Researcher: The target is a DUF4279 domain-containing protein from Pseudomonadaceae.

Target sequence: MSNSKSIRLSLRLWGEEINHELITNTLGLKPSLSYERGYVKTLSSGKTTIPKDLGIWVYEKNVESTLEHELDSLLSSLADKQLKNIESVQIAILDIYLGLSDEDSSLTDSYECRIDNASLLRLGNLGIDVRITVS

Starting nanobody, numbered sequentially like the target: DVQLQESGGGSVQAGGSLTLSCTASGLFHKPALMGWYRQAPGKERELIATISSLGRTNYKDSVQGRFIITRDNTGDNTKSTVTLQMNRLKPEDTAVYYCNTVDRYNFQRTWGQGTRVTVSS

Predicted structure:
């Protein structure tokens, strides 16, 4: 297992007046991170970050099966729970994090993730952008 | 660089209507959020209406039901247009109206030059 590639999904919902409780209850998903507009983080130096213009609600999950299966499950649920009707959500992004093992000894090995036509259609209908990060 | 072109401002009698338009150009991708803010003399700039790439709208309470924001995402990724239809205008709506975009990836805001709206009693 130390040589395996990993995939992490992160659903990120933003809004100027994001309603964290409504989102959590409507989607039935426990957020890994949430804050409201105006959030400021105090750094170890004692300085503060610039206040956030948008609040955020984030749900994260490690992909335990295939990406295709996990996407089908997640996107179907978001459509069924009517994510589009949650007024406080103004922006939605699905981040896909692809982790490469340090023990990958071959530069010719491919790292393949597949998003099928049905998932692409649902992403479009839900207004969800995909962002892919390889690390 | 992203450029915003606002149009449609002017003078109107109370009870009248105006339509503001803003075209964002120089884009590599459609903005996550587009909207309108206004600033009356001596006051802070305030949010009036926003519309997301999902088509979800948000309005300031005082304009709810009178103003309609719409967004045209058709065409290529280099342009996006937002429109604000302002109905039943009141003298307190007199301000400079600014178009605004929020970038999809870094959430940086870009502001227009502003277009003046004057509503006479």
């Amino acid at each position: 297992m130390s040589n395996s590639k990993s995939i992490r999904l992160s659903l990120r919902l933003w809004g100027e007046e994001i309603n964290h409780e409504l989102i959590t209850n409507t989607l039935g998903l426990k957020p890994s991170l949430s804050y409201e507009r105006g959030y400021v983080k105090t750094l170890s130096s004692g300085k503060t970050t610039i206040p956030k213009d948008l609040g955020i609600w984030v749900y994260e999950k490690n992909v335990e099966s295939t990406l295709e299966h996990e996407l089908d499950s997640l996107l179907s649920s978001l459509a069924d729970k009517q994510l589009k009707n949650i007024e406080s959500v103004q922006i939605a992004i699905l981040d896909i994090y692809l982790g490469l093992s340090d023990e990958d000894s071959s530069l010719t090995d491919s790292y393949e993730c597949r998003i099928d036509n049905a998932s692409l259609l649902r992403l479009g209908n839900l207004g969800i952008d995909v962002r892919i990060t390889v690390s | 660089d992203v450029q915003l072109q606002e149009s449609g401002g002017g003078s109107v009698q109370a009870g009248g209507s105006l339509t503001l338009s803003c075209t964002a150009s120089g884009l590599f991708h459609k903005p996550a959020l587009m909207g309108w803010y206004r600033q009356a003399p001596g006051k802070e700039r305030e949010l009036i209406a926003t519309i997301s790439s999902l088509g979800r709208t948000n309005y300031k309470d005082s304009v709810q039901g009178r103003f309609i924001i719409t967004r045209d995402n058709t065409g290529d990724n280099t342009k996006s247009t937002v429109t604000l239809q302002m109905n039943r205008l009141k003298p307190e709506d007199t301000a400079v109206y600014y178009c605004n975009t929020v970038d999809r990836y870094n959430f940086q805001r870009t502001w227009g030059q502003g277009t003046r709206v004057t509503v006479s009693s």

Every structure and binding outcome here is predicted from models of the complex, not measured.

The first variant is L33I/R104D. The binder's L33, in CDR1, rests against target Q90, and R104, in CDR3, forms a salt bridge with target D129. Would one anticipate weaker binding than with the starting design, our reference?

Modeller: Yes, weaker binding is anticipated. The variant has no reliable placement, so its contacts are unknown. An aspartate facing D129 could turn attraction into repulsion, but isoleucine may also contribute. The reference stays.

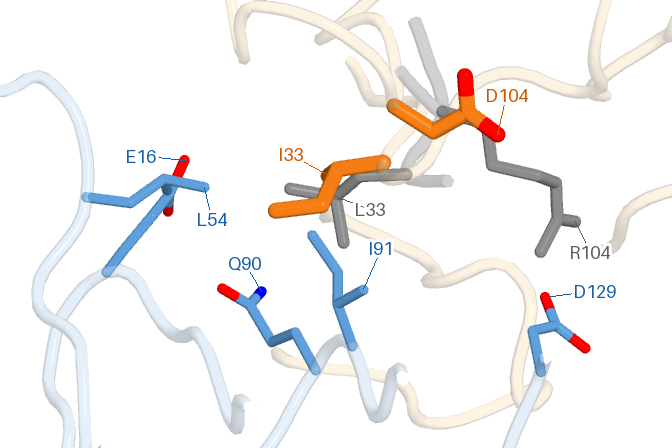
L33I/R104D near target Q90, I91 and D129, with old side chains gray, new ones orange and target residues blue. Throughout, dashed lines are the polar contacts of just the one model drawn; the text goes by what most predictions agree on, which may be fewer bonds.

Researcher: The binder's S53, in CDR2, has no consistent contact with the target. What does S53R do to predicted affinity?

Modeller: It reduces it, and the binding position becomes uncertain. No lost contact explains this; perhaps arginine is too bulky here. We keep serine.

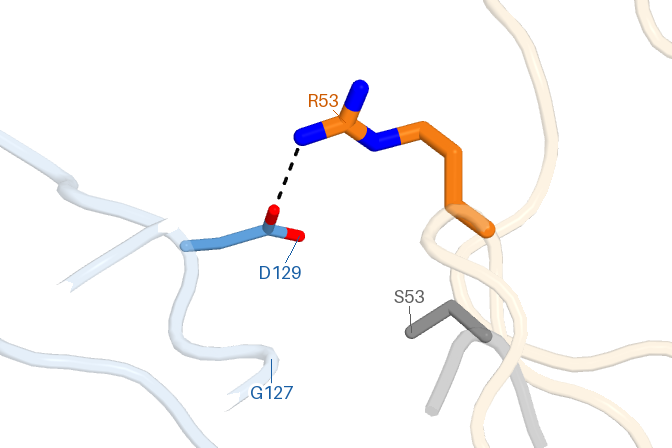
S53R with target G127 and D129.

Researcher: R109, in the binder's CDR3, forms salt bridges with target loop residues E16 and D53. R109K: good idea or bad idea for modelled binding?

Modeller: Bad idea; predicted binding drops, with no dependable arrangement of the complex. Lysine keeps the charge, so charge alone seems insufficient. Arginine's broad guanidinium group is probably better at spanning the acids, and we retain it.

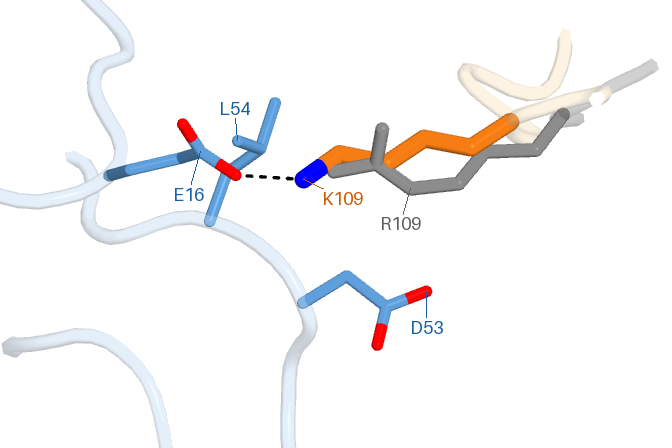
R109K with target E16, D53 and L54.

Researcher: A32E/R109L changes that same arginine along with the binder's A32, which lies against target I91 from CDR1. Would it be expected to bind less well than the reference?

Modeller: Yes, less well, and the prediction does not settle on a placement. Leucine cannot form salt bridges, while glutamate brings charge beside a hydrophobic residue. Either could matter, and neither is kept.

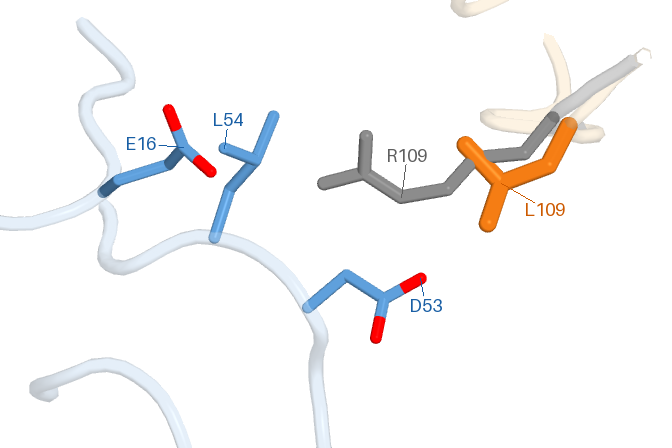
R109L near target E16, D53 and L54, with the variant laid onto the reference's pose.

Researcher: The binder's Y105, in CDR3, only grazes target R131. How would you characterise the impact of Y105W on the modelled bound state?

Modeller: It is essentially unaltered. Tryptophan also just brushes R131, although binder L33 gains contact with target I91. The larger ring apparently finds little extra surface to cover, so tyrosine stays.

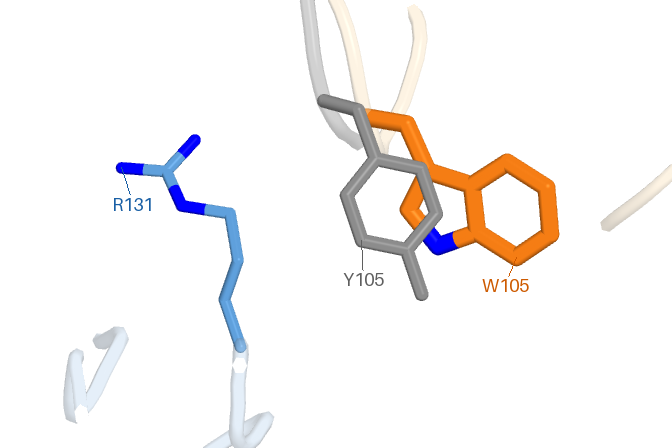
Y105W with target R131.

Researcher: F107, in the binder's CDR3, sits on a hydrophobic patch made of target W14, L54, I91 and I93. Would one anticipate F107W to bind less well than the reference?

Modeller: Yes, weaker binding is anticipated, with no trustworthy pose. Tryptophan is hydrophobic too, so I suspect its size or shape fits the patch poorly. The reference is unchanged.

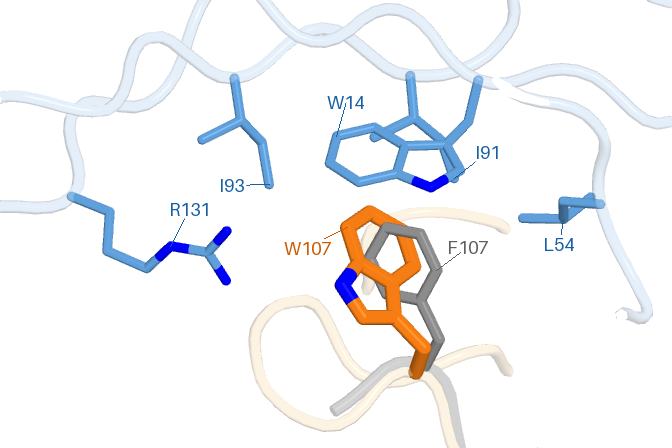
F107W near target W14, L54, I91 and I93, with the variant laid onto the reference's pose.

Researcher: A32E/F107M replaces the binder's alanine against target I91 and its phenylalanine on that patch. What does it do to predicted affinity?

Modeller: It leaves it about the same. M107 keeps only target W14, while E32 touches I91 and I93 but comes close to the like-charged D129. Elsewhere, binder L33, Y37 and L54 gain packing against target I91, E16 and D129 respectively, and binder R104 loses its packing against D129. Gains and losses may cancel, and neither replacement is adopted. Glutamate at 32 can evidently be accommodated, which points suspicion at R109L in the earlier pair.

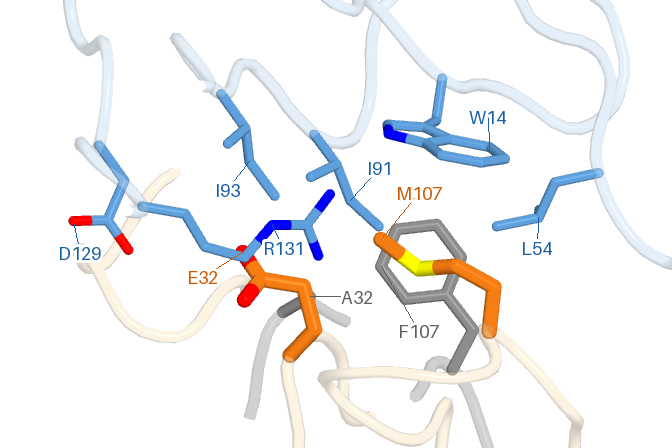
A32E/F107M with target W14, L54, I91, I93 and D129.

Researcher: F107I, again replacing the binder's ring against target W14, L54, I91 and I93: good idea or bad idea for modelled binding?

Modeller: Good idea; predicted affinity rises greatly. I107 still contacts W14, I91 and I93. Target L54 now meets binder V102 instead, binder L33 reaches target I91, and binder R109 adds a hydrogen bond to the backbone of target D53. My inference is that the compact, branched side chain covers the patch while letting its neighbours settle closer. This becomes the reference.

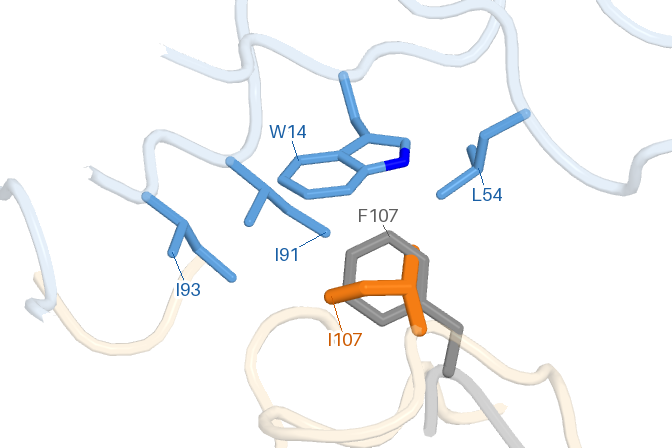
F107I with target W14, L54, I91 and I93.

Researcher: Next is A32I/R56L. Binder A32 touches target I91. R56, in CDR2, hydrogen-bonds to the backbone of target K84 and leans on E87. Would this variant be expected to bind less well than the new reference?

Modeller: Yes, far less well. I32 spreads across target I91, I93 and D129, but L56 merely skims G127. Binder R109 gains packing against target E16, while binder T50 loses its hydrogen bond to Q90, L47 leaves E16, and V102 leaves target L54. Perhaps leucine gives up arginine's anchor with little in return, or the bulkier residue at 32 shifts the binder. Both are dropped.

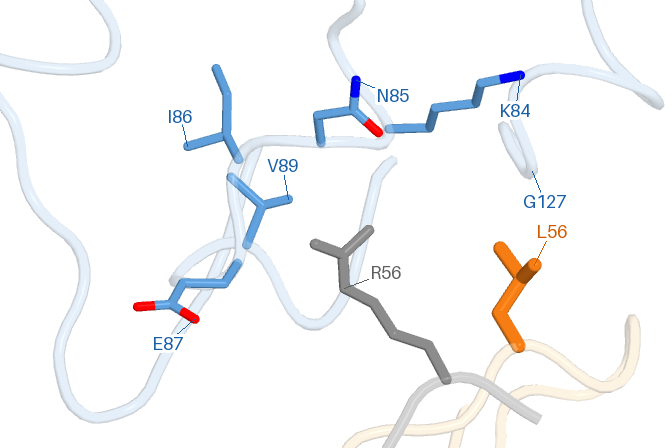
R56L with target K84, E87, V89 and G127.

Researcher: Binder I107 covers target W14, I91 and I93. Binder R109 forms a salt bridge with target E16 and holds D53 by packing and a backbone hydrogen bond, though it lies near the target's positive R37. How would you characterise the impact of I107G/R109E on the modelled bound state?

Modeller: It is strongly destabilised, and no convincing pose emerges. Glycine removes the hydrophobic side chain, and glutamate would face acidic residues, probably outweighing any attraction to target R37. Their shares cannot be separated, and the reference stands.

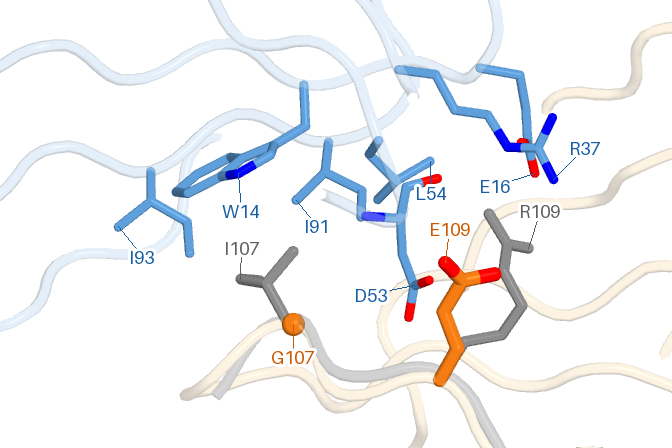
I107G/R109E near target W14, E16, R37, D53 and I91, with the variant laid onto the reference's pose.

Researcher: R109L alone replaces the binder arginine that engages target E16 and D53. Would one anticipate weaker binding than with the reference?

Modeller: Yes, much weaker binding is anticipated, again without a reliable placement. With lysine, leucine and glutamate all appearing in poorer variants, this site seems to need arginine's combination of charge and hydrogen-bond geometry. R109 stays.

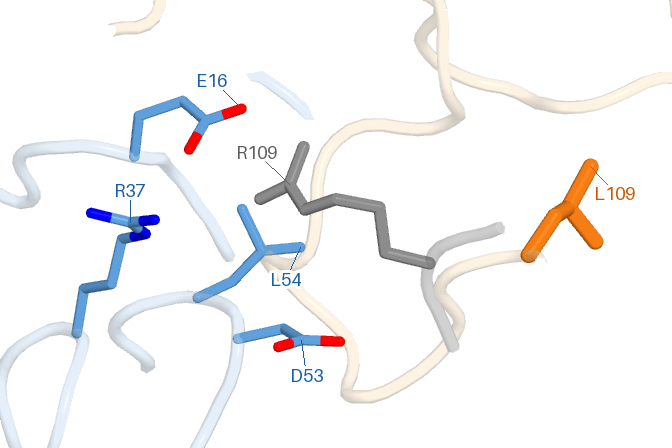
R109L near target E16, R37 and D53, with the variant laid onto the reference's pose.

Researcher: In the binder's CDR2, T50 hydrogen-bonds to target Q90, and R56 contacts E87 and the K84 backbone. What does T50K/R56Q do to predicted affinity?

Modeller: It reduces it sharply, leaving the complex ill-defined. Lysine may be too long for threonine's place, and glutamine may not reach arginine's partners, but the pair does not tell us which matters. Neither is carried forward.

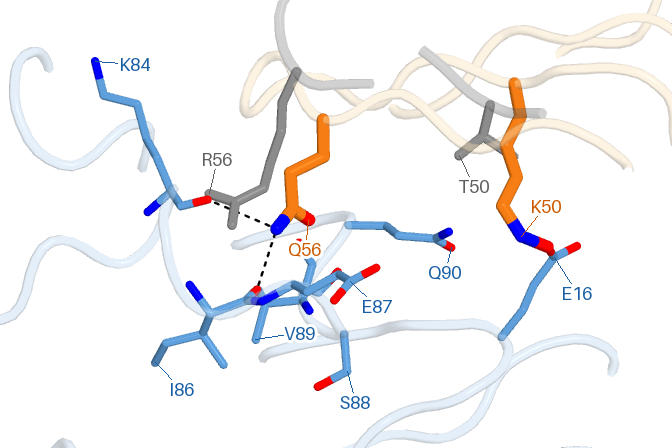
T50K/R56Q with target K84, E87, V89 and Q90.

Researcher: The binder's own L54, in CDR2, rests on target G127, and its R104 makes the salt bridge with target D129. L54G/R104G: good idea or bad idea for modelled binding?

Modeller: Good idea; predicted affinity rises. G54 lightly touches target K84 and G127, and the G104 backbone hydrogen-bonds to target R131. Binder S53 now hydrogen-bonds to D129, and R56 adds packing against K84 and a bond to the L83 backbone. Binder L47, V102 and I107 lose contact with target E16, L54 and I91 respectively.

Removing the side chains plausibly lets the loops approach more closely, though neither glycine can take sole credit. The salt bridge is dispensable here, so the trouble with L33I/R104D may lie in the added negative charge or the isoleucine. This is the new reference.

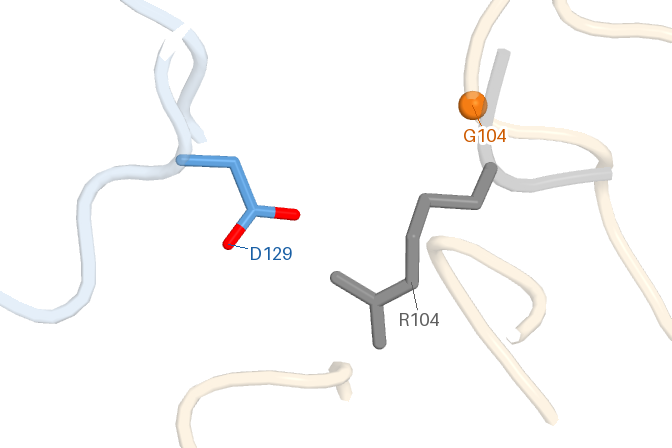
R104G with target D129.

Researcher: Binder R56 now bonds to the backbones of target L83 and K84 and lies along K84, V89 and Q90. Nearby in CDR2, N58 bonds to the backbone of target E87. Would R56F/N58L be expected to bind less well than the reference?

Modeller: No, it is expected to bind better. F56 nestles among target L83, K84, V89, Q90, A92 and G127, between a helix and a strand. L58 lies against E87 and Q90, and binder G54 gains a backbone hydrogen bond to K84. Nonpolar packing seems to more than repay the lost hydrogen bonds. A broad ring may fill this site as leucine does not in A32I/R56L, but both results involve a second replacement. The pair joins the reference.

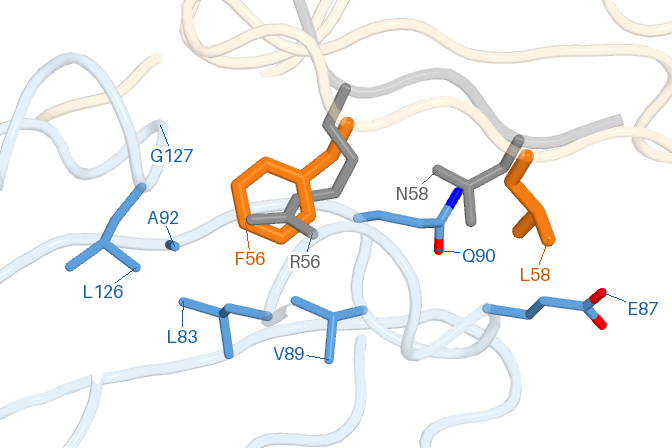
R56F/N58L with target L83, E87, V89, Q90, A92 and G127.

Researcher: Binder G54 has that backbone bond to target K84, and I107 now rests on target W14. How would you characterise the impact of G54H/I107L on the modelled bound state?

Modeller: It is strongly destabilised. H54 touches target G127 and hydrogen-bonds to D129, but the bond to K84 disappears, and binder F56 loses Q90 and A92. L107 still contacts W14. Histidine may push CDR2 out of its close fit, although leucine's different branching could also cost something. The reference stays.

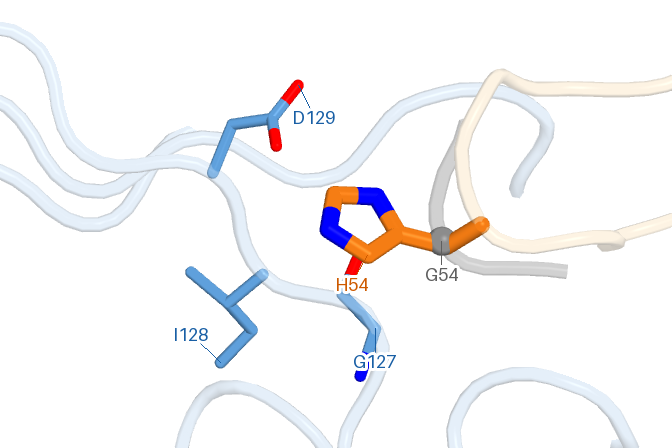
G54H with target G127, I128 and D129.

Researcher: Which design is best overall?

Modeller: The one carrying L54G/R56F/N58L/R104G/F107I. It is predicted to bind far better than the starting nanobody, and its interface is modelled with confidence.

Final sequence: DVQLQESGGGSVQAGGSLTLSCTASGLFHKPALMGWYRQAPGKERELIATISSGGFTLYKDSVQGRFIITRDNTGDNTKSTVTLQMNRLKPEDTAVYYCNTVDGYNIQRTWGQGTRVTVSS

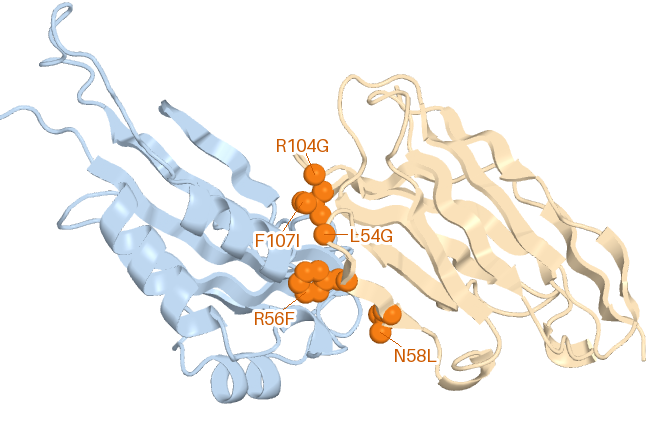
The whole final complex, with the target pale blue, the binder pale orange and side chains that differ from the start as orange spheres.

Researcher: So what does this target want from a binder?

Modeller: The predictions favor arginine at binder position 109, facing target E16 and D53, and isoleucine at 107, against target W14. These have the clearest support from single replacements. From paired replacements, they favor phenylalanine at 56 near target L83, V89 and A92, leucine at 58 against E87 and Q90, and glycines at 54 and 104, whose backbones bond to target K84 and R131.

Around these, binder A32, L33 and V102 supply nonpolar contact with target I91. Binder Y37, T50 and S53 offer hydrogen bonds to target E16, Q90 and D129 respectively, while the Y105 backbone bonds to R131.

The predictions argue against replacing R109, even with lysine, and against tryptophan at 107 or arginine at 53. Less certainly, they disfavor an acid at 104, lysine at 50, leucine or glutamine at 56, and bulk at 54. Overall, they favor well-fitted hydrophobic side chains and close backbone contact around an arginine anchor.